Scientist: What surface does this nanobody cover on its target, a response regulator transcription factor from Actinomycetota?

Colleague: A largely helical patch, with leucine, valine and methionine side chains bordered by arginines. The structures and binding changes we discuss are all computed, not measured.

Scientist: The target sequence is: MTSILIVDDHPIVRQGLRSLLSNYPEFDVVGEAAAVDEGLAAFRRHRPDVSLVDIRLGSGSGLDLVDSILEEEPGARVVVVSSFDDDEYVTRSLRAGALGYVLKVDSPSVLVTAIETVAAGQRALSPRVTAHLVEQLMGEASSPEPDLDQVELRMLSMLSRGMSNGQIAEELYMSDTTVKRRLRVVFGKLGVSKRAEAVGAAARRGLI

The starting nanobody, numbered sequentially rather than by an antibody scheme, is: EVQLVESGGGLVQAGGSLRLSCVASGIKHPMLLYAWYRQPPGNERDWVATIVLEVTAYADSVKGRFTVSRDNAKNTLYLQMNSLEPEDTATYYCWDFLHEIWGQGTLVTVSS

Co-folded model of the target and the binder:
């Protein structure tokens, strides 16, 4: 018996989901809610095995409910059910810890499979969401760190050990002029202009 | 804390093969959104391959030669590289999209 909470601000949607799920004897819809605060109260009351959460909940965001549920119970198993495949909603839901994301336009079997998969602690995405994420990730990844190559990282390590440009030049088989030029590139990538700043910036970012 | 560690790089002759590994530690949920990138010497970082659940995509320059896969039991992402060319010489990085982290990279050098 998998207990299910449904959170969606449209009574017709909740009725449709309850009717669909009633065809599956392994599922038990234990509660419904139409808003964020009501959804969190229902979660606390019922402690469902799976929560189905719509992104748009009238006056609030379903993402706020997902965040609140997972903050209170990090092991909670949430499937987002949404009209949107927008990058922001999908990515935010998954980063918050939702295990599944399906679209309301998907076939009923997609939702049922997602609930079963998520109830088992596995990830489930509708095919359209999967395809969308693949396309998003085909582009340049967002990076919080500077794009330093291996030689540049070695140079930073040598700087952190107090090595002079001449010592770095000897170690890397470069001229002093080449070392100065490469370090200027490294400083630019780190957004600094002096070697002491570079060591500090690299240390704060975990590069060394 | 989530960390990625690449391994398996090295020197190989053109036409050869290598298998790169990326081990993820500190993750709470099964692996989901991962990519391989590479940075050739003196060049910008280039996308190589992506895996989302069971679905993969590849850069045109590596299609048919490279295969990405994962082993959820070991939290490990793989890049099988066949028919290597000198142009494949680069530092290879794995990228975890959800945690927005890179590995340290592993150097692949393909000699002619």
């Amino acid at each position: 018996m998998t207990s299910i909470l449904i959170v969606d601000d449209h009574p017709i949607v909740r009725q449709g989901l309850r009717s669909l799920l009633s065809n599956y004897p392994e599922f038990d819809v234990v509660g419904e809610a139409a808003a964020v605060d009501e959804g969190l109260a229902a979660f606390r009351r019922h402690r469902p095995d799976v929560s189905l959460v719509d992104i748009r909940l009238g006056s609030g965001s379903g993402l706020d409910l997902v965040d609140s549920i997972l903050e209170e119970e990090p092991g909670a198993r949430v499937v987002v059910v949404s009209s949107f495949d927008d990058d922001e909603y999908v990515t935010r839901s998954l980063r918050a810890g939702a295990l599944g994301y399906v679209l309301k336009v998907d076939s009923p079997s997609v939702l049922v499979t997602a609930i079963e998969t998520v109830a088992a602690g596995q990830r489930a995405l509708s095919p359209r969401v999967t395809a969308h994420l693949v396309e998003q990730l085909m582009g340049e990844a967002s990076s919080p760190e500077p794009d330093l190559d291996q030689v540049e990282l070695r140079m930073l390590s040598m700087l952190s050990r107090g090595m002079s440009n001449g010592q770095i030049a000897e170690e890397l088989y470069m001229s002093d002029t080449t070392v100065k030029r490469r370090l200027r590139v490294v400083f630019g990538k780190l957004g600094v202009s002096k070697r002491a700043e570079a060591v500090g910036a690299a240390a704060r970012r975990g590069l060394i | 804390e989530v960390q990625l560690v690449e391994s398996g790089g090295g020197l190989v002759q053109a036409g050869g093969s290598l298998r790169l590994s990326c081990v993820a530690s500190g993750i709470k949920h099964p692996m989901l959104l991962y990519a391989w990138y590479r940075q050739p010497p003196g060049n910008e970082r280039d996308w190589v391959a992506t895996i989302v659940l069971e679905v993969t995509a590849y850069a045109d320059s590596v299609k048919g030669r490279f295969t990405v896969s994962r082993d959820n039991a070991k939290n490990t992402l793989y890049l099988q590289m066949n028919s290597l060319e000198p142009e494949d010489t680069a530092t290879y990085y794995c990228w975890d999209f959800l945690h927005e982290i890179w590995g340290q990279g592993t150097l692949v050098t393909v000699s002619s």

Would the F97→M variant, in CDR3, outcompete this baseline for the target?

Colleague: No, it is predicted to lose. The binder's F97 lies against target T91, Q136 and L137, and its backbone hydrogen-bonds to target R95. Methionine yields no reliable placement of the binder, so it is only a guess that a flexible chain fills the space less well than a ring.

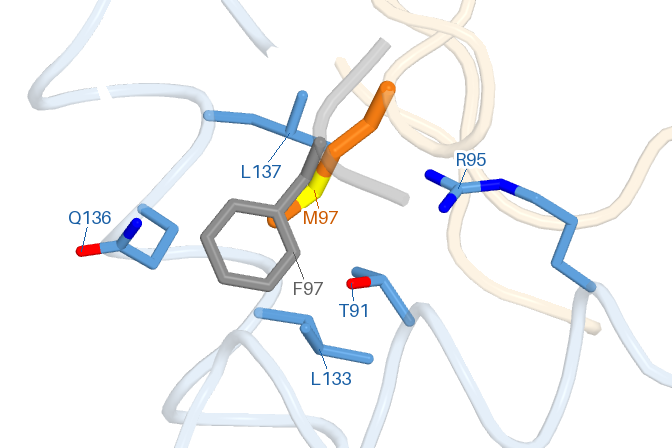
F97→M near target T91, R95, Q136 and L137, with the old side chain gray, the new one orange and target residues blue. Dashes in these pictures mark polar contacts in a single prediction; the description keeps to bonds found in a majority of the models.

Scientist: How would T50→I in CDR2, together with H99→N in CDR3, change engagement?

Colleague: They are predicted to strengthen it, and both enter the baseline. T50 touches target L137 and hydrogen-bonds to its backbone; isoleucine gives up that bond but contacts both L137 and M138. Binder position 99 makes no consistent contact before or after. The binder shifts, bringing its W47 against target A141 and into a hydrogen bond with S142. Isoleucine plausibly suits these nonpolar neighbors, but neither mutation can take sole credit.

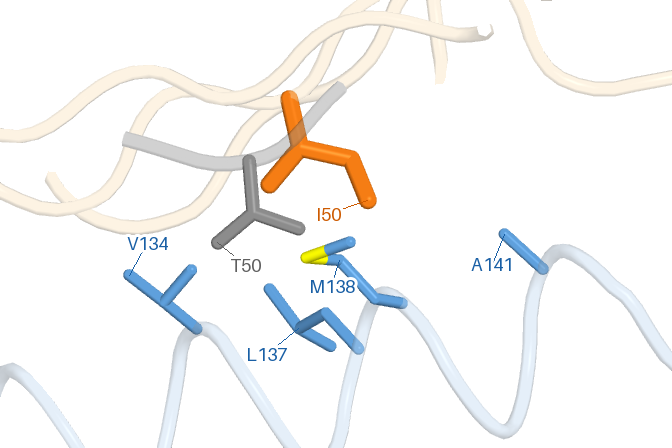
T50→I beside target V134, L137, M138 and A141.

Scientist: Is binding diminished by H29→N, in CDR1?

Colleague: No, predicted binding is enhanced, so we keep it. Histidine rests against target G97, L99 and R123. As the binder resettles, asparagine keeps the L99 contact and hydrogen-bonds to the G97 backbone. Its small amide may fit this loop better.

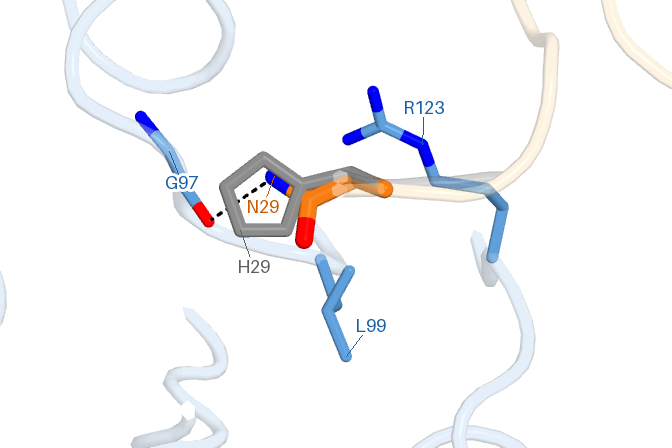
H29→N near target G97, L99 and R123, with the old binder overlaid on the new pose.

Scientist: Quick check on F97→S: gain, loss or wash?

Colleague: A predicted loss. Serine still touches target L137, but the backbone bond to target R95 disappears. The binder moves, its E100 loses close contact with R95, and its W47 loses the S142 bond. The ring may help hold CDR3 in place.

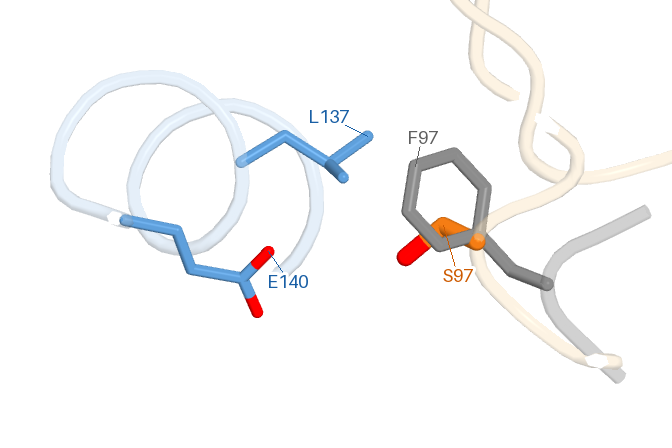
F97→S with target L137 and E140.

Scientist: Say we put V55→F into CDR2. Gain, loss or no real change?

Colleague: A large loss in predicted binding. Valine sits against target T130 and V134, while phenylalanine keeps only V134. The ring seems to displace the binder, separating its L33 from target L137 and breaking the bond from its W47 to S142.

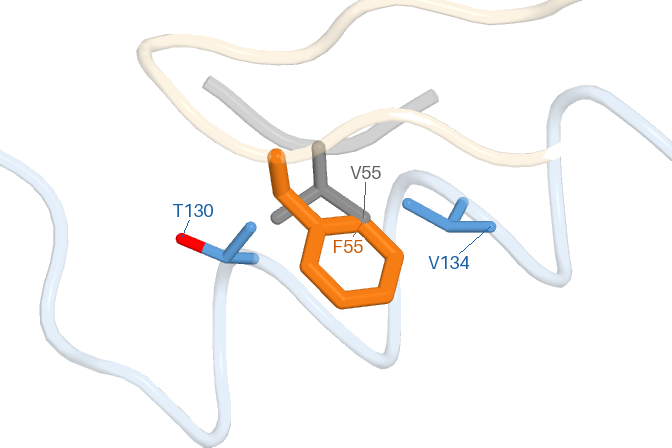
V55→F beside target T130 and V134.

Scientist: Is the V55→T variant a poorer binder than the baseline?

Colleague: Yes, a poorer one by prediction. It also loses target T130 and the S142 bond, despite new contacts from the binder's Y37 and F97. Threonine is about valine's size but carries a hydroxyl, so this spot apparently wants a side chain both compact and nonpolar.

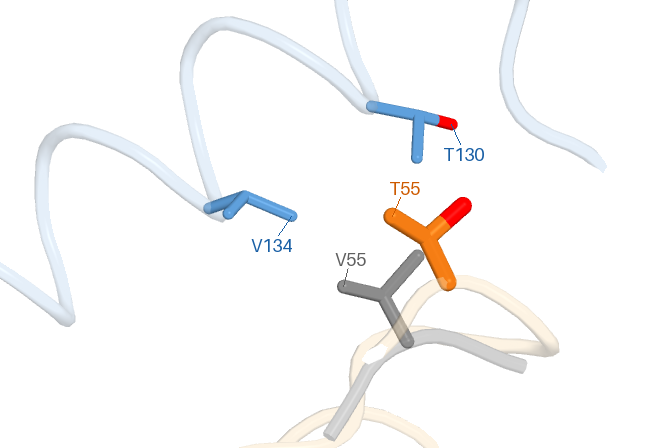
V55→T beside target T130 and V134.

Scientist: Would L32→F, in CDR1, outcompete the baseline?

Colleague: No, it is expected to lose by a wide margin. Leucine nestles against target L94, R123 and L125. Phenylalanine touches the same residues, though the binder shifts. The contacts don't explain the drop; a rigid ring may simply fit badly.

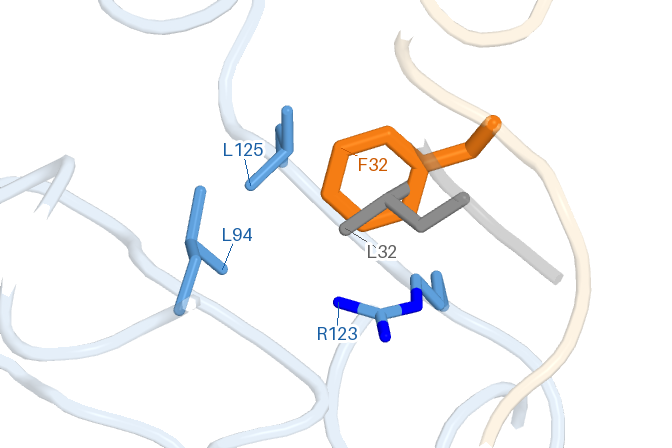
L32→F among target L94, R123 and L125.

Scientist: How would L32→F combined with A57→V, in CDR2, change engagement?

Colleague: Modelled engagement weakens. F32 keeps only target R123, and binder position 57 trades target M138 for V134. The binder's Y37 and F97 gain contacts, but its N29, P30 and L33 lose some, suggesting that the added bulk unseats CDR1.

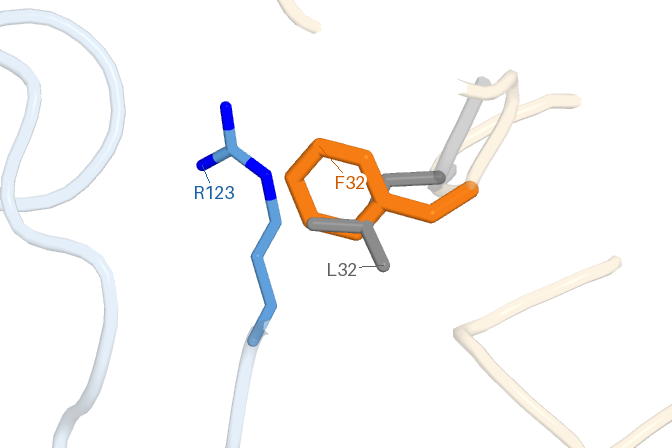
L32→F near target R123, with the old binder overlaid on the new pose.

Scientist: Is binding diminished with L32→F plus E100→K, in CDR3?

Colleague: Yes, greatly, according to the prediction. F32 retains leucine's neighbors, but E100's salt bridge with target R95 gives way to adjacent positive charges. The binder's L33, V55 and A57 lose contacts too. Repulsion is plausible, but L32→F alone already fares badly, so lysine's share is unclear.

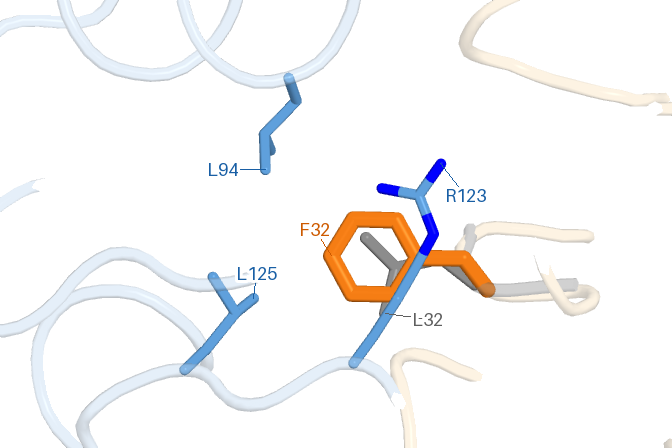
L32→F among target L94, R123 and L125, with the old binder overlaid on the new pose.

Scientist: And E100→L by itself: gain, loss or wash?

Colleague: A predicted gain, and it joins the baseline. The salt bridge goes, but leucine stays against target R95 and also reaches V185. An exposed salt bridge often contributes little because water competes for both charges, so the extra nonpolar contact may be worth more.

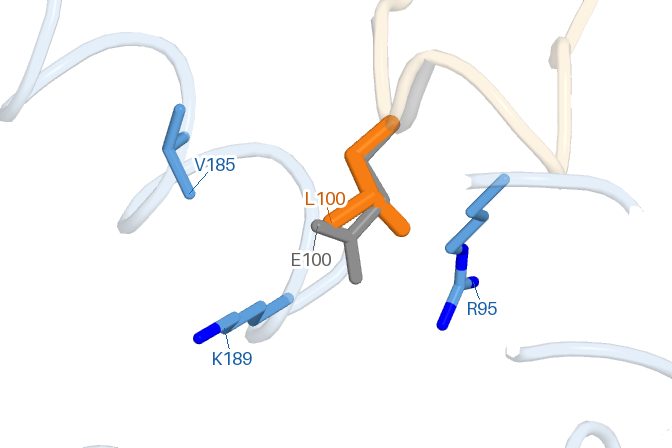
E100→L near target R95, V185 and K189, with the old binder overlaid on the new pose.

Scientist: Say we introduce F97→S and L100→K together. What happens to binding?

Colleague: It is predicted to fall sharply. Serine loses the backbone bond to target R95 but hydrogen-bonds to Q136 and E140. Lysine leaves target R95 and V185, touching G191 and forming a salt bridge with E140. Meanwhile the binder's N29, P30 and L32 lose contacts. The new polar pairings apparently cannot make up for the rearrangement.

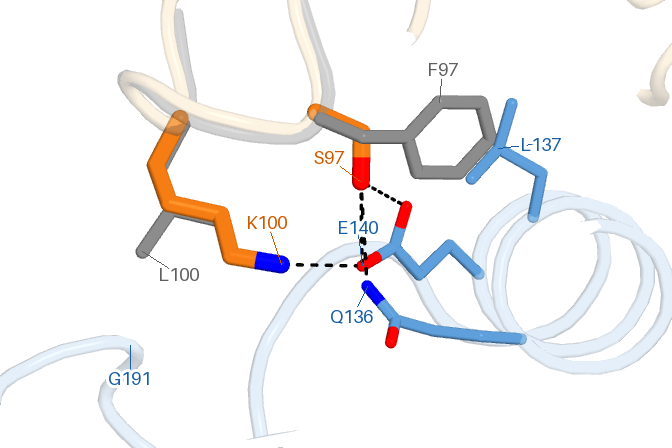
F97→S and L100→K near target Q136, L137, E140 and G191, with the old binder overlaid on the new pose.

Scientist: With L100 in the baseline, does L32→F make a poorer binder?

Colleague: Yes, much poorer in the model. Phenylalanine again keeps target L94, R123 and L125, this time without a notable shift, so the contacts leave the penalty unexplained.

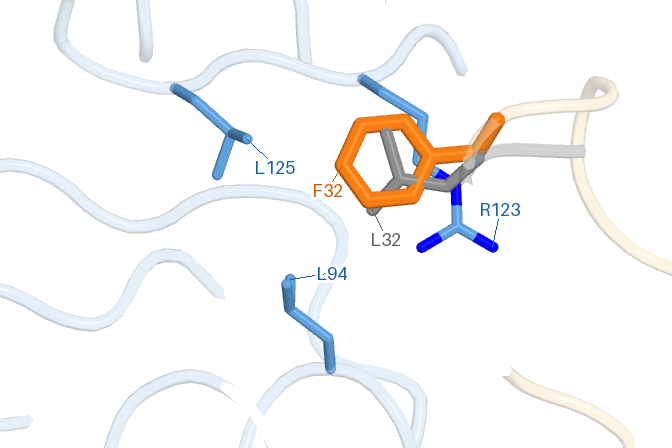
L32→F among target L94, R123 and L125.

Scientist: Would L32→F with A57→V outcompete this baseline?

Colleague: No, the pair is predicted to fall far behind. F32 again holds only target R123, and V57 meets V134 instead of M138. The binder's V55 loses V134, its N29 loses L99 and its W47 loses the S142 bond. New CDR3 contacts don't seem to compensate.

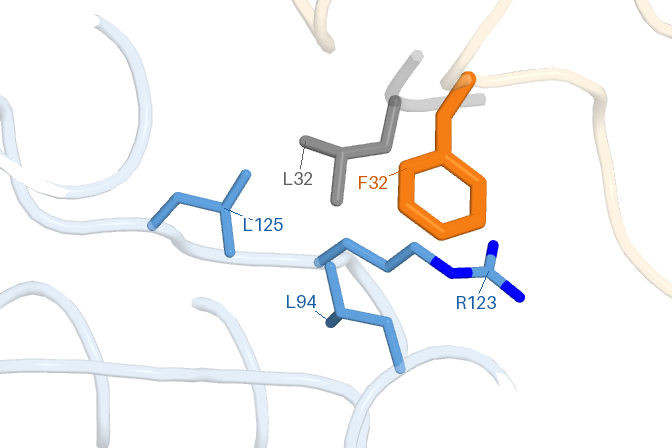
L32→F near target L94, R123 and L125.

Scientist: How would A57→V alone change engagement?

Colleague: It weakens predicted engagement greatly. The switch from target M138 to V134 happens without F32, and the binder's N29, P30 and L32 lose contacts, although its Y37 and F97 gain some. Alanine probably leaves room that a branched side chain cannot occupy without moving the whole binder.

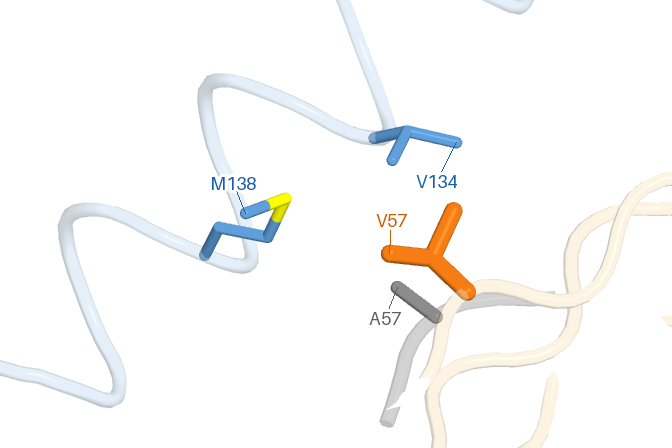
A57→V beside target V134 and M138.

Scientist: Is binding diminished in the I50→F variant?

Colleague: Yes, the prediction has it diminished. The ring keeps target L137 and M138 and adds V134, but the binder's V52 loses T130 and its W47 loses the S142 bond. A larger side chain may cost its neighbors more than it gains.

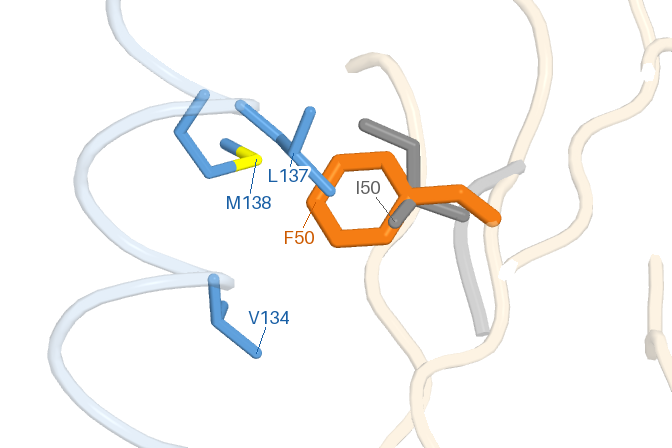
I50→F beside target V134, L137 and M138.

Scientist: Which design comes out best overall?

Colleague: The one carrying H29→N, T50→I, H99→N and E100→L. It is predicted to bind far better than the start, with moderate confidence in its interface. Its sequence is: EVQLVESGGGLVQAGGSLRLSCVASGIKNPMLLYAWYRQPPGNERDWVAIIVLEVTAYADSVKGRFTVSRDNAKNTLYLQMNSLEPEDTATYYCWDFLNLIWGQGTLVTVSS

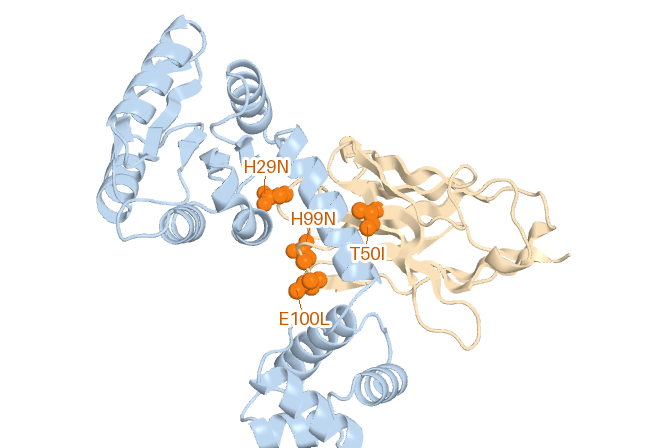
The final complex, with the target pale blue, the binder pale orange and side chains that differ from the start as orange spheres.

Scientist: So what does this target want from a binder?

Colleague: The predictions favor closely fitted nonpolar side chains. The binder's I50, V52, V55 and small A57 cover the target helix from T130 to M138, while its L32 meets L94, R123 and L125. In CDR3, they favor phenylalanine at 97 against target L137, backbone bonds from F97 and L98 to target R95, and leucine at 100 reaching V185. Asparagine is preferred to histidine at binder position 29, though its bond to target G97 is absent from the final model. Framework residues E44, R45 and W47 add polar links to target R204, S193 and S142, respectively.

The predictions argue against phenylalanine at binder positions 32, 50 and 55, threonine at 55, valine at 57, and serine or methionine at 97. Lysine at 100 appears only alongside other unfavorable mutations, so its own cost is uncertain.